The target is a gliding motility-associated C-terminal domain-containing protein from Cytophagales.

Target sequence: MTVNGDNINDTWYIKNIEYYPNCRIQVFTRWGNKVYESTGYNEPWNGTYNGKPLPMAAYYYIIDLGMNEKPVSGSITLIK

Starting binder: SLSPREMRRLKFRLAAQGARPILREIFKEVKSRAERRMIAANLINNLAKFFGVSKKAKRKLFEKVWREL

The two are predicted to dock like this:
């Protein structure tokens, strides 16, 4: 997946996620704190938490596509 | 066919499989064992809350994940 968070209005793009309306998505800080969660990707994440921009840093995601398969996980870096 | 409780536990266990690679990546930069355990516990606790599993199921899976790291 290609993610770019270097613009104020950027949202996290997840390729082909529209095919998985029952997906479960969670994003965490390096400290294990959740900053985003969703069922489906109808309100894409724009790098905010509680309405405030998150710091420039690496963040970690787990995506359950709704299949009985290993989830997709990785990291994204928010940059200005 | 799985009951709702069994489905929640399955989803929790699958999500924890995804937690392992990201914890290993974080641990490249976080070296303190105490901090590593705190991070893993936070992550597993958040997954447990999200999937609605019991405290017992959370502790069991956390110890398994921690042992394997």
């Amino acid at each position: 997946m290609t993610v770019n968070g270097d613009n104020i209005n950027d949202t996290w793009y997840i390729k082909n996620i529209e095919y998985y309306p029952n997906c479960r998505i969670q994003v965490f800080t390096r400290w294990g704190n959740k900053v985003y969660e969703s069922t489906g990707y109808n309100e894409p994440w724009n790098g905010t938490y509680n309405g405030k921009p998150l710091p420039m840093a690496a963040y970690y995601y787990i995506i359950d596509l709704g299949m009985n398969e290993k989830p997709v996980s990785g990291s994204i870096t928010l940059i200005k | 066919s799985l009951s709702p409780r069994e489905m929640r536990r399955l989803k929790f266990r699958l999500a924890a499989q995804g937690a392992r690679p990201i914890l290993r990546e974080i641990f490249k930069e976080v070296k303190s064992r105490a901090e590593r355990r705190m991070i893993a516990a936070n992550l597993i606790n958040n997954l447990a809350k999200f999937f609605g599993v019991s405290k017992k199921a959370k502790r069991k899976l956390f110890e398994k994940v921690w042992r394997e790291l």

Every structure and change in binding described here comes from a computer model's assessment of the interface, and none has been measured.

The first candidate combines I26V and M38F, and it appears in the model to impair binding severely. Binder Val26 still lies against target Arg30 and Tyr60, while position 38 only grazes target Trp31 with either side chain. Valine is a carbon shorter than isoleucine and may fill its space less well, but such similar contacts do little to explain so large a drop.

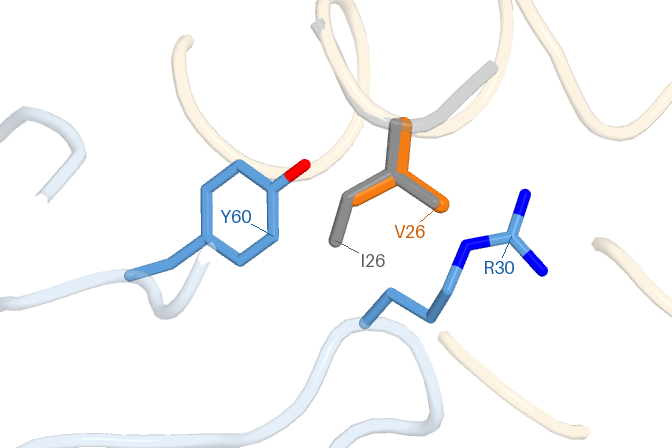
I26V beside target Arg30 and Tyr60, with the old side chain in gray, the new one in orange and target residues in blue. The close-ups each come from a single predicted structure, whose polar contacts are dashed; the text counts only contacts that most of the models share.

The binder is next changed by L14M and L43F, with no net effect on predicted binding. Phe43, in the binder's second helix, keeps leucine's contact with target Phe28 and also reaches Gly32. Met14, in the first helix, settles against target Pro71. These added contacts bring no clear advantage, so the starting binder remains the parent sequence.

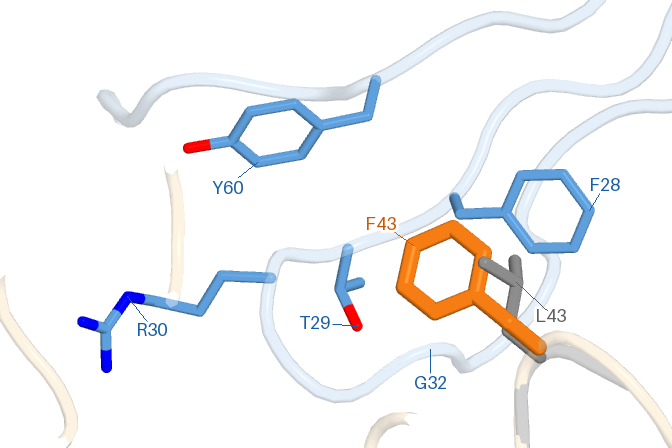
L43F with target Phe28, Thr29, Arg30, Gly32 and Tyr60.

Once L10Y and I22L are introduced, the predicted interaction weakens sharply, and the model cannot place the binder reliably. In the parent sequence, Leu10 only brushes target Asn68, whereas Ile22 rests on target Tyr60, Ile62 and Gly74. Leucine branches differently and may suit that hydrophobic patch poorly, though the tyrosine could also be responsible.

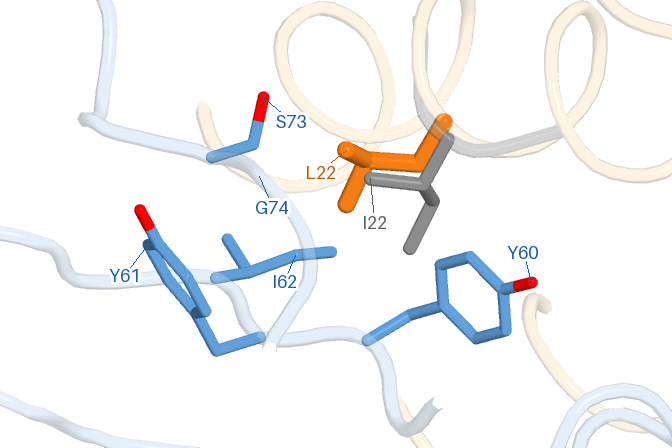
I22L laid onto the parent sequence's pose, with target Tyr60, Tyr61, Ile62, Ser73 and Gly74.

E29V with L43E leaves the binder's modeled hold on the target much looser, again without a trustworthy arrangement of the chains. Binder Glu29 had only marginal contact with target Arg30, but Leu43 sat against target Phe28. Burying a carboxylate beside an aromatic ring costs it favorable contact with water, a plausible source of the loss.

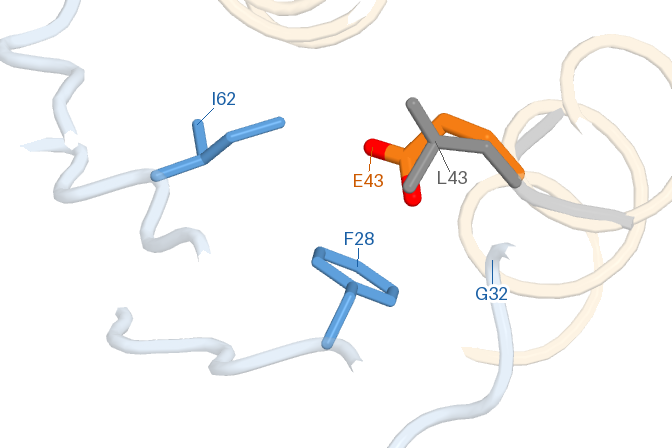
L43E laid onto the parent sequence's pose, with target Phe28, Gly32 and Ile62.

For the I39E and L43W candidate, we'd expect far weaker binding than the parent sequence's. Binder Glu39 trades isoleucine's contact with target Trp31 for a salt bridge to Arg30, and Trp43 finds no consistent partner. The binder shifts, losing its hydrogen bonds to target Ser73 and the Trp31 backbone. The new charge pair apparently cannot make up for the disrupted fit.

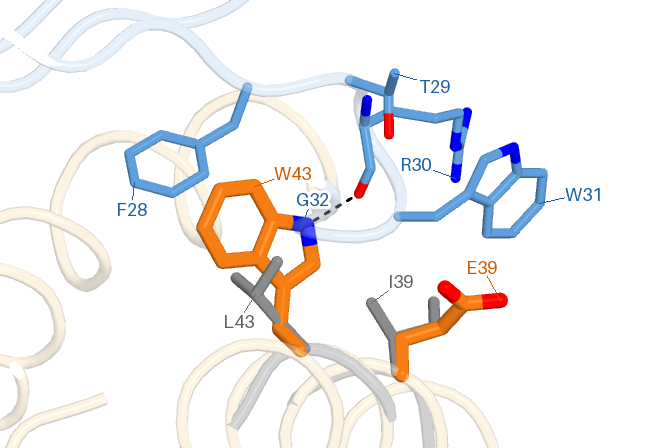
L43W and I39E with target Phe28, Thr29, Arg30, Trp31 and Gly32, the old binder laid onto the new pose.

Modeled together, L14N, I26Y and F50Y appear to impair binding greatly. Binder Tyr26 hydrogen-bonds to the backbone of target Tyr60, and Tyr50 to those of target Arg24 and Asp64, while Asn14 has no lasting contact. But the binder moves, giving up Gly18's bond to target Ser73 and Ile22's contact with target Ile62. New hydrogen bonds may be worth little when they displace established interactions.

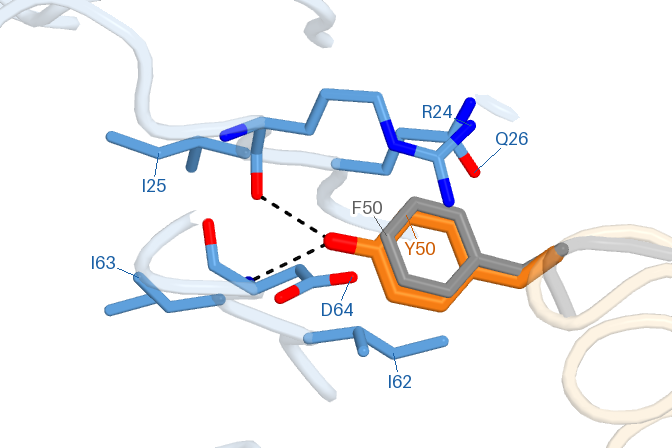
F50Y with target Arg24, Ile25, Gln26, Ile62, Ile63 and Asp64, the old binder laid onto the new pose.

The next substitutions are E25D and I39V, and predicted binding shows no net change. The shorter binder Asp25 largely withdraws from target Tyr60, while Val39 preserves the contact with target Trp31. Both positions seem to tolerate a modest trim, at least together, but the parent sequence stays as it is.

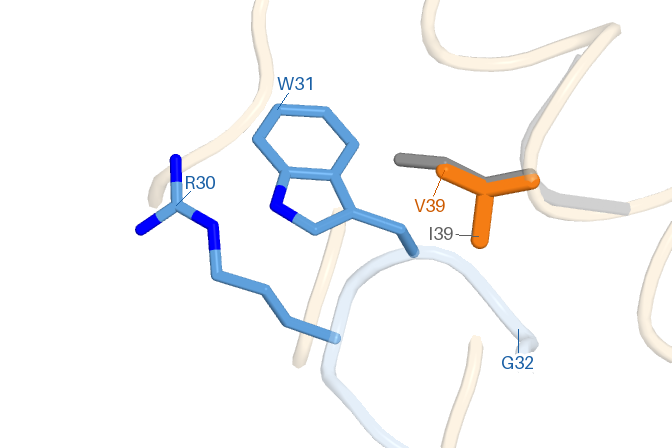
I39V with target Arg30, Trp31 and Gly32.

With K11D and Q17P in place, the computed interaction persists essentially unaltered. Binder Lys11 hovered near target Asp64, and aspartate instead forms a salt bridge with target Arg24. Position 17 stays at the fringe, near target Pro71. Proline can strain a helix and might offset the new charge pair, though neither is tested alone. Neither is kept.

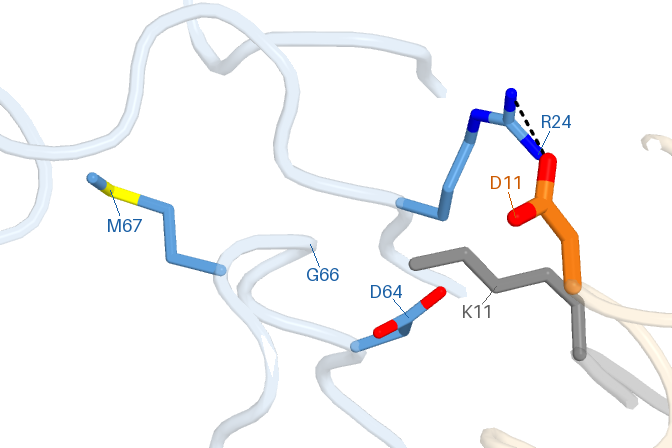
K11D with target Arg24, Asp64, Gly66 and Met67.

G18Y and I26W leave the predicted grip far looser, with no dependable placement of the binder. In the parent sequence, Gly18 comes close enough for its backbone to hydrogen-bond to target Ser73, and Ile26 fits against target Arg30 and Tyr60. Large rings at these close approaches could hold the first helix off the surface.

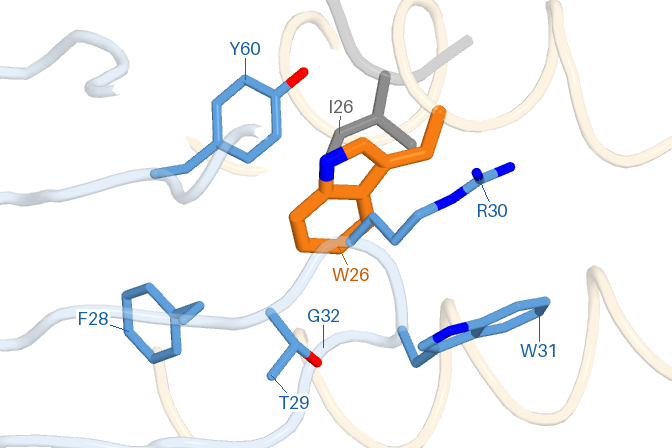
I26W with target Phe28, Thr29, Arg30, Trp31, Gly32 and Tyr60.

For E29M with L43F, we'd expect stronger binding, and this candidate becomes the parent sequence. Binder Phe43 again spans target Phe28 and Gly32, where a flat ring can lie close to a residue with no side chain. Met29, like the glutamate, only skims target Arg30. Farther away, binder Leu10, Lys11 and Leu14 engage target Asn68, Asp64 and Glu69, respectively. L43F gave no gain alongside L14M, so the credit goes to this combination.

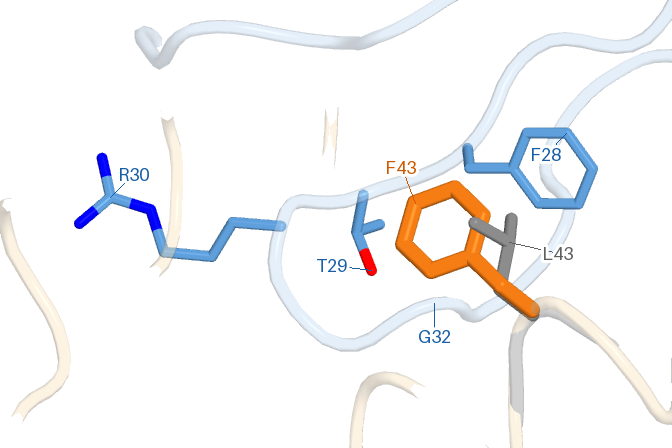
L43F with target Phe28, Thr29, Arg30 and Gly32.

The model next takes F43T and L47F, which appear to impair binding. Binder Thr43 no longer holds onto target Phe28 or Gly32, and Phe47 simply retains leucine's contact with target Ile62. Binder Lys11 also loses its salt bridge to target Asp64. Threonine is probably too small and polar to replace the ring.

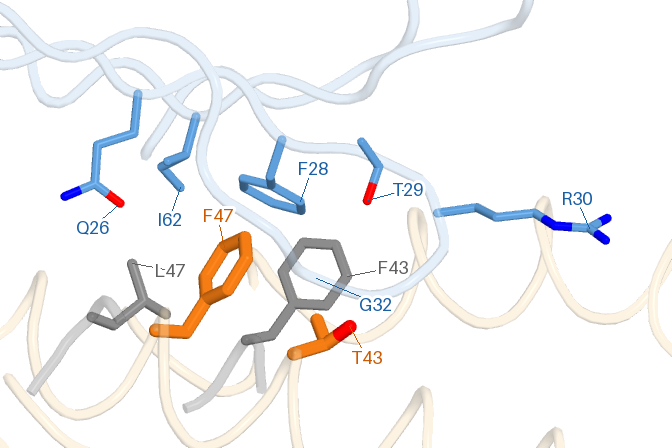
L47F and F43T with target Gln26, Phe28, Thr29, Arg30, Gly32 and Ile62.

The binder is changed by L14F, A15L and V30M, and a large predicted impairment follows. Binder Phe14 spreads along the target loop from Asn68 to Pro71, and Met30, in the binder's own loop, adds target Arg30 to its Trp31 contact. Leu15 has no steady partner, and binder Lys11 lies near the like-charged target Arg24. Broader contact does not help here, and the cause of the drop is unclear.

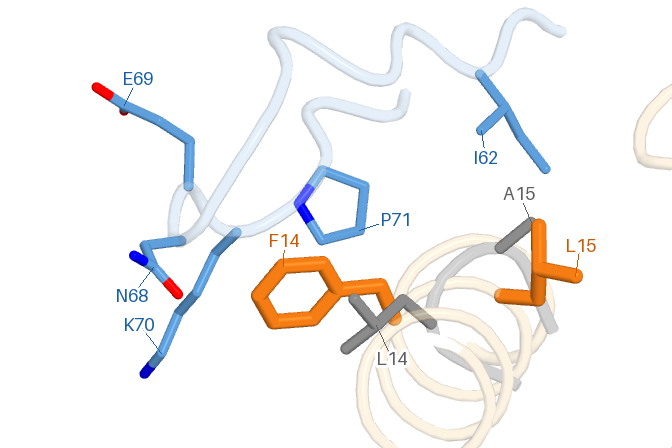
L14F and A15L with target Ile62, Asn68, Glu69, Lys70 and Pro71.

Once I26P and I39M are introduced, the modeled interaction weakens substantially. Binder Pro26 keeps target Arg30 but loses Tyr60, while Met39 still meets target Trp31. Binder Leu10 and Leu14 also let go of target Asn68. Proline offers less hydrophobic reach than isoleucine and lacks a backbone NH, so it may disturb both the interface and the first helix.

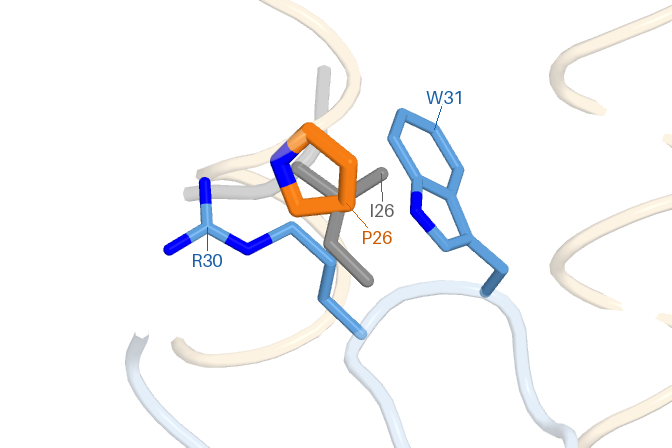
I26P with target Arg30 and Trp31, the old binder laid onto the new pose.

F50M and F51Y leave the predicted hold tighter, and both pass into the parent sequence. Binder Met50 keeps the ring's contacts with target Arg24, Gln26 and Glu37 and adds a hydrogen bond to Arg24 through its own backbone. Tyr51 lies against Arg24 and hydrogen-bonds to target Asp64, which phenylalanine's side chain cannot do. A flexible chain and a hydroxyl-bearing ring seem to suit this polar patch, even though binder Lys11 loses its salt bridge to Asp64.

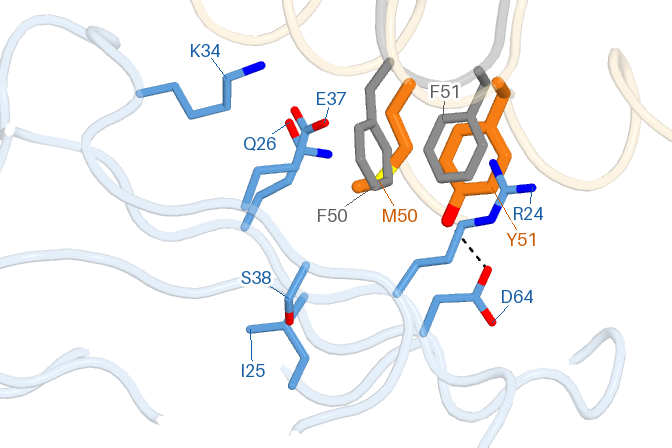
F50M and F51Y with target Arg24, Ile25, Gln26, Lys34, Glu37, Ser38 and Asp64.

For the I22M and Y51Q candidate, we'd expect binding well below the parent sequence's. Binder Met22 retains target Tyr60 and Ile62 but loses Ser73. Gln51 still hydrogen-bonds to target Asp64 but no longer rests against Arg24. This suggests that tyrosine's ring matters as well as its hydroxyl, although the substitution at 22 could account for the loss too.

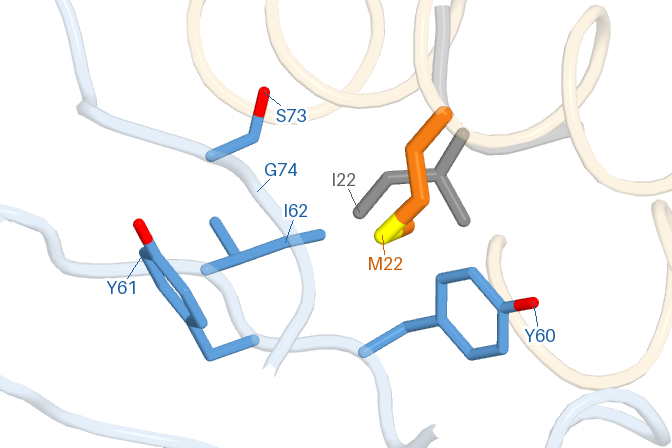
I22M with target Tyr60, Tyr61, Ile62, Ser73 and Gly74.

Modeling E35L with I39L points to heavily impaired binding. Binder Leu39 touches target Trp31 just as isoleucine did, and Leu35 loses only a faint contact with that same residue. The contacts do not explain the size of this result.

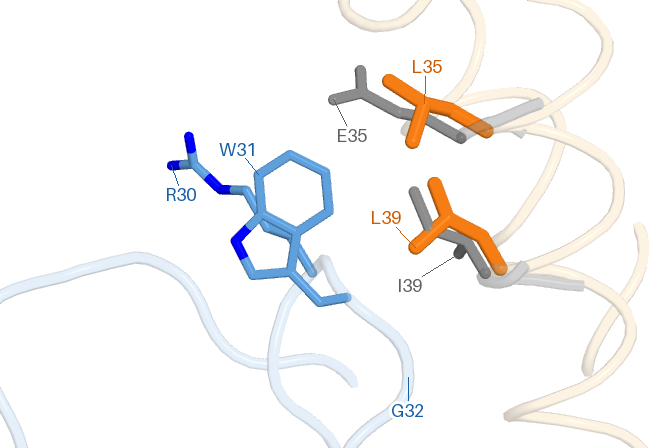
I39L and E35L with target Arg30, Trp31 and Gly32.

The binder then receives A19S and N42S, and predicted binding falls steeply. Binder Asn42 hydrogen-bonded to the backbone of target Trp31, whereas the shorter serine bonds to that of Gly32. Ser19 loses alanine's light touch on target Ile62, and binder Tyr51 slips off target Arg24. Asparagine's reach may help position the second helix, though a polar serine near Ile62 could also be costly.

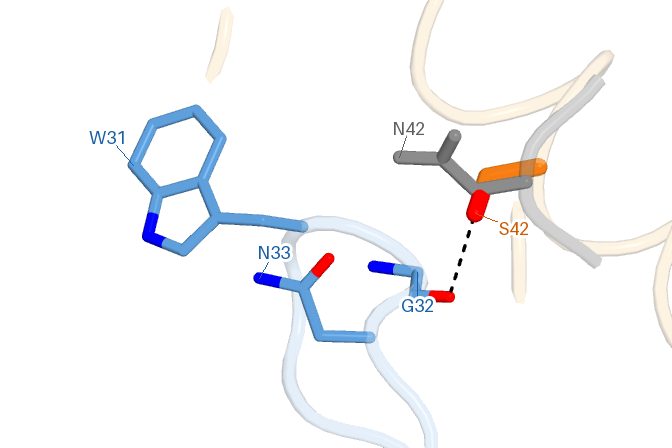
N42S with target Trp31, Gly32 and Asn33.

Once K11R, L14R and G18A are introduced, the predicted interaction strengthens, and all three are kept. Where lysine only grazed target Asn68, binder Arg11 forms a salt bridge with target Asp64, lies against Met67 and hydrogen-bonds to the Asn22 backbone, despite the nearby positive charge of Arg24. Binder Arg14 leaves target Asn68 and Glu69 to bond with the Met67 backbone and rest on Pro71. Binder Ala18 preserves the backbone bond to target Ser73 and may steady the helix, while binder Met7 and Leu10 join in against target Met67. Arginine's long chain and hydrogen-bonding tip plausibly suit these loops, though no substitution is isolated.

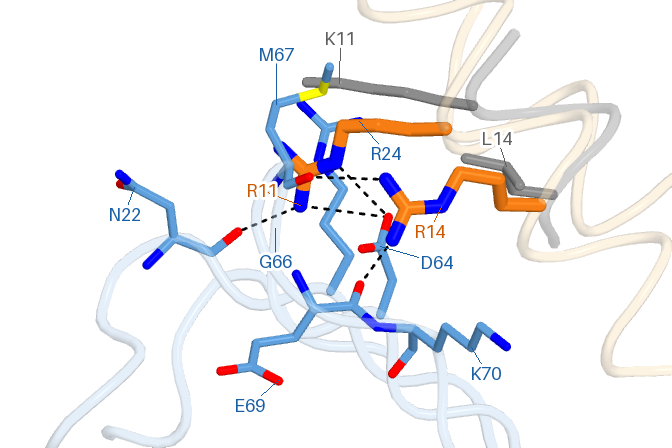
L14R and K11R with target Asn22, Arg24, Asp64, Gly66, Met67, Glu69 and Lys70.

That candidate is the best overall, with a confidently modeled interface and far stronger predicted binding than the starting binder. It carries K11R, L14R, G18A, E29M, L43F, F50M and F51Y.

Final binder: SLSPREMRRLRFRRAAQAARPILREIFKMVKSRAERRMIAANFINNLAKMYGVSKKAKRKLFEKVWREL

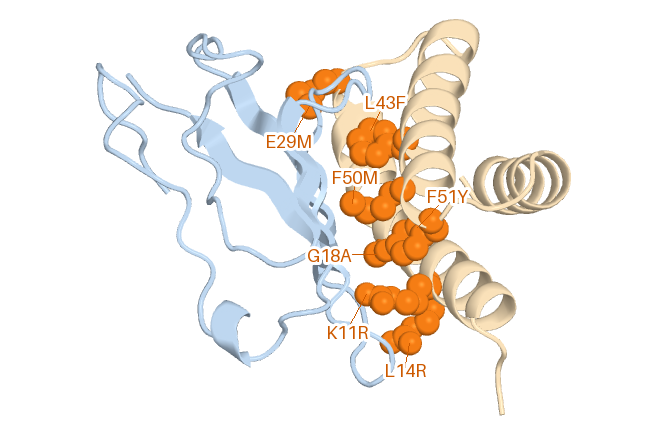
The final complex, with the target in pale blue, the binder in pale orange and side chains that differ from the start as orange spheres.

Since substitutions always come in groups, the preference at any one position is an inference. At the center, the predictions favor closely fitted hydrophobic side chains: binder Ile22 and Leu47 on target Ile62, Ile22 and Ile26 on target Tyr60, and Phe43 on target Phe28 and Gly32. Every candidate replacing Ile22 or Ile26 fares much worse. Target Trp31 is best served by isoleucine or valine at binder position 39, both branched near the backbone, and binder Met29 ends up against target Arg30. Binder Asn42 and Asn46 anchor the second helix to the backbone of target Trp31 and Gly32, while a small residue at 18 lets the first helix bond to target Ser73.

Around target Arg24, Asp64 and Met67, the predictions favor side chains that combine nonpolar surface with hydrogen bonding, namely binder Arg11, Arg14 and Tyr51, with flexible Met50 alongside. They disfavor large rings at 18 and 26, glutamate, threonine or tryptophan at 43, and new polar contacts that come at the cost of shifting the binder off its hydrophobic footing.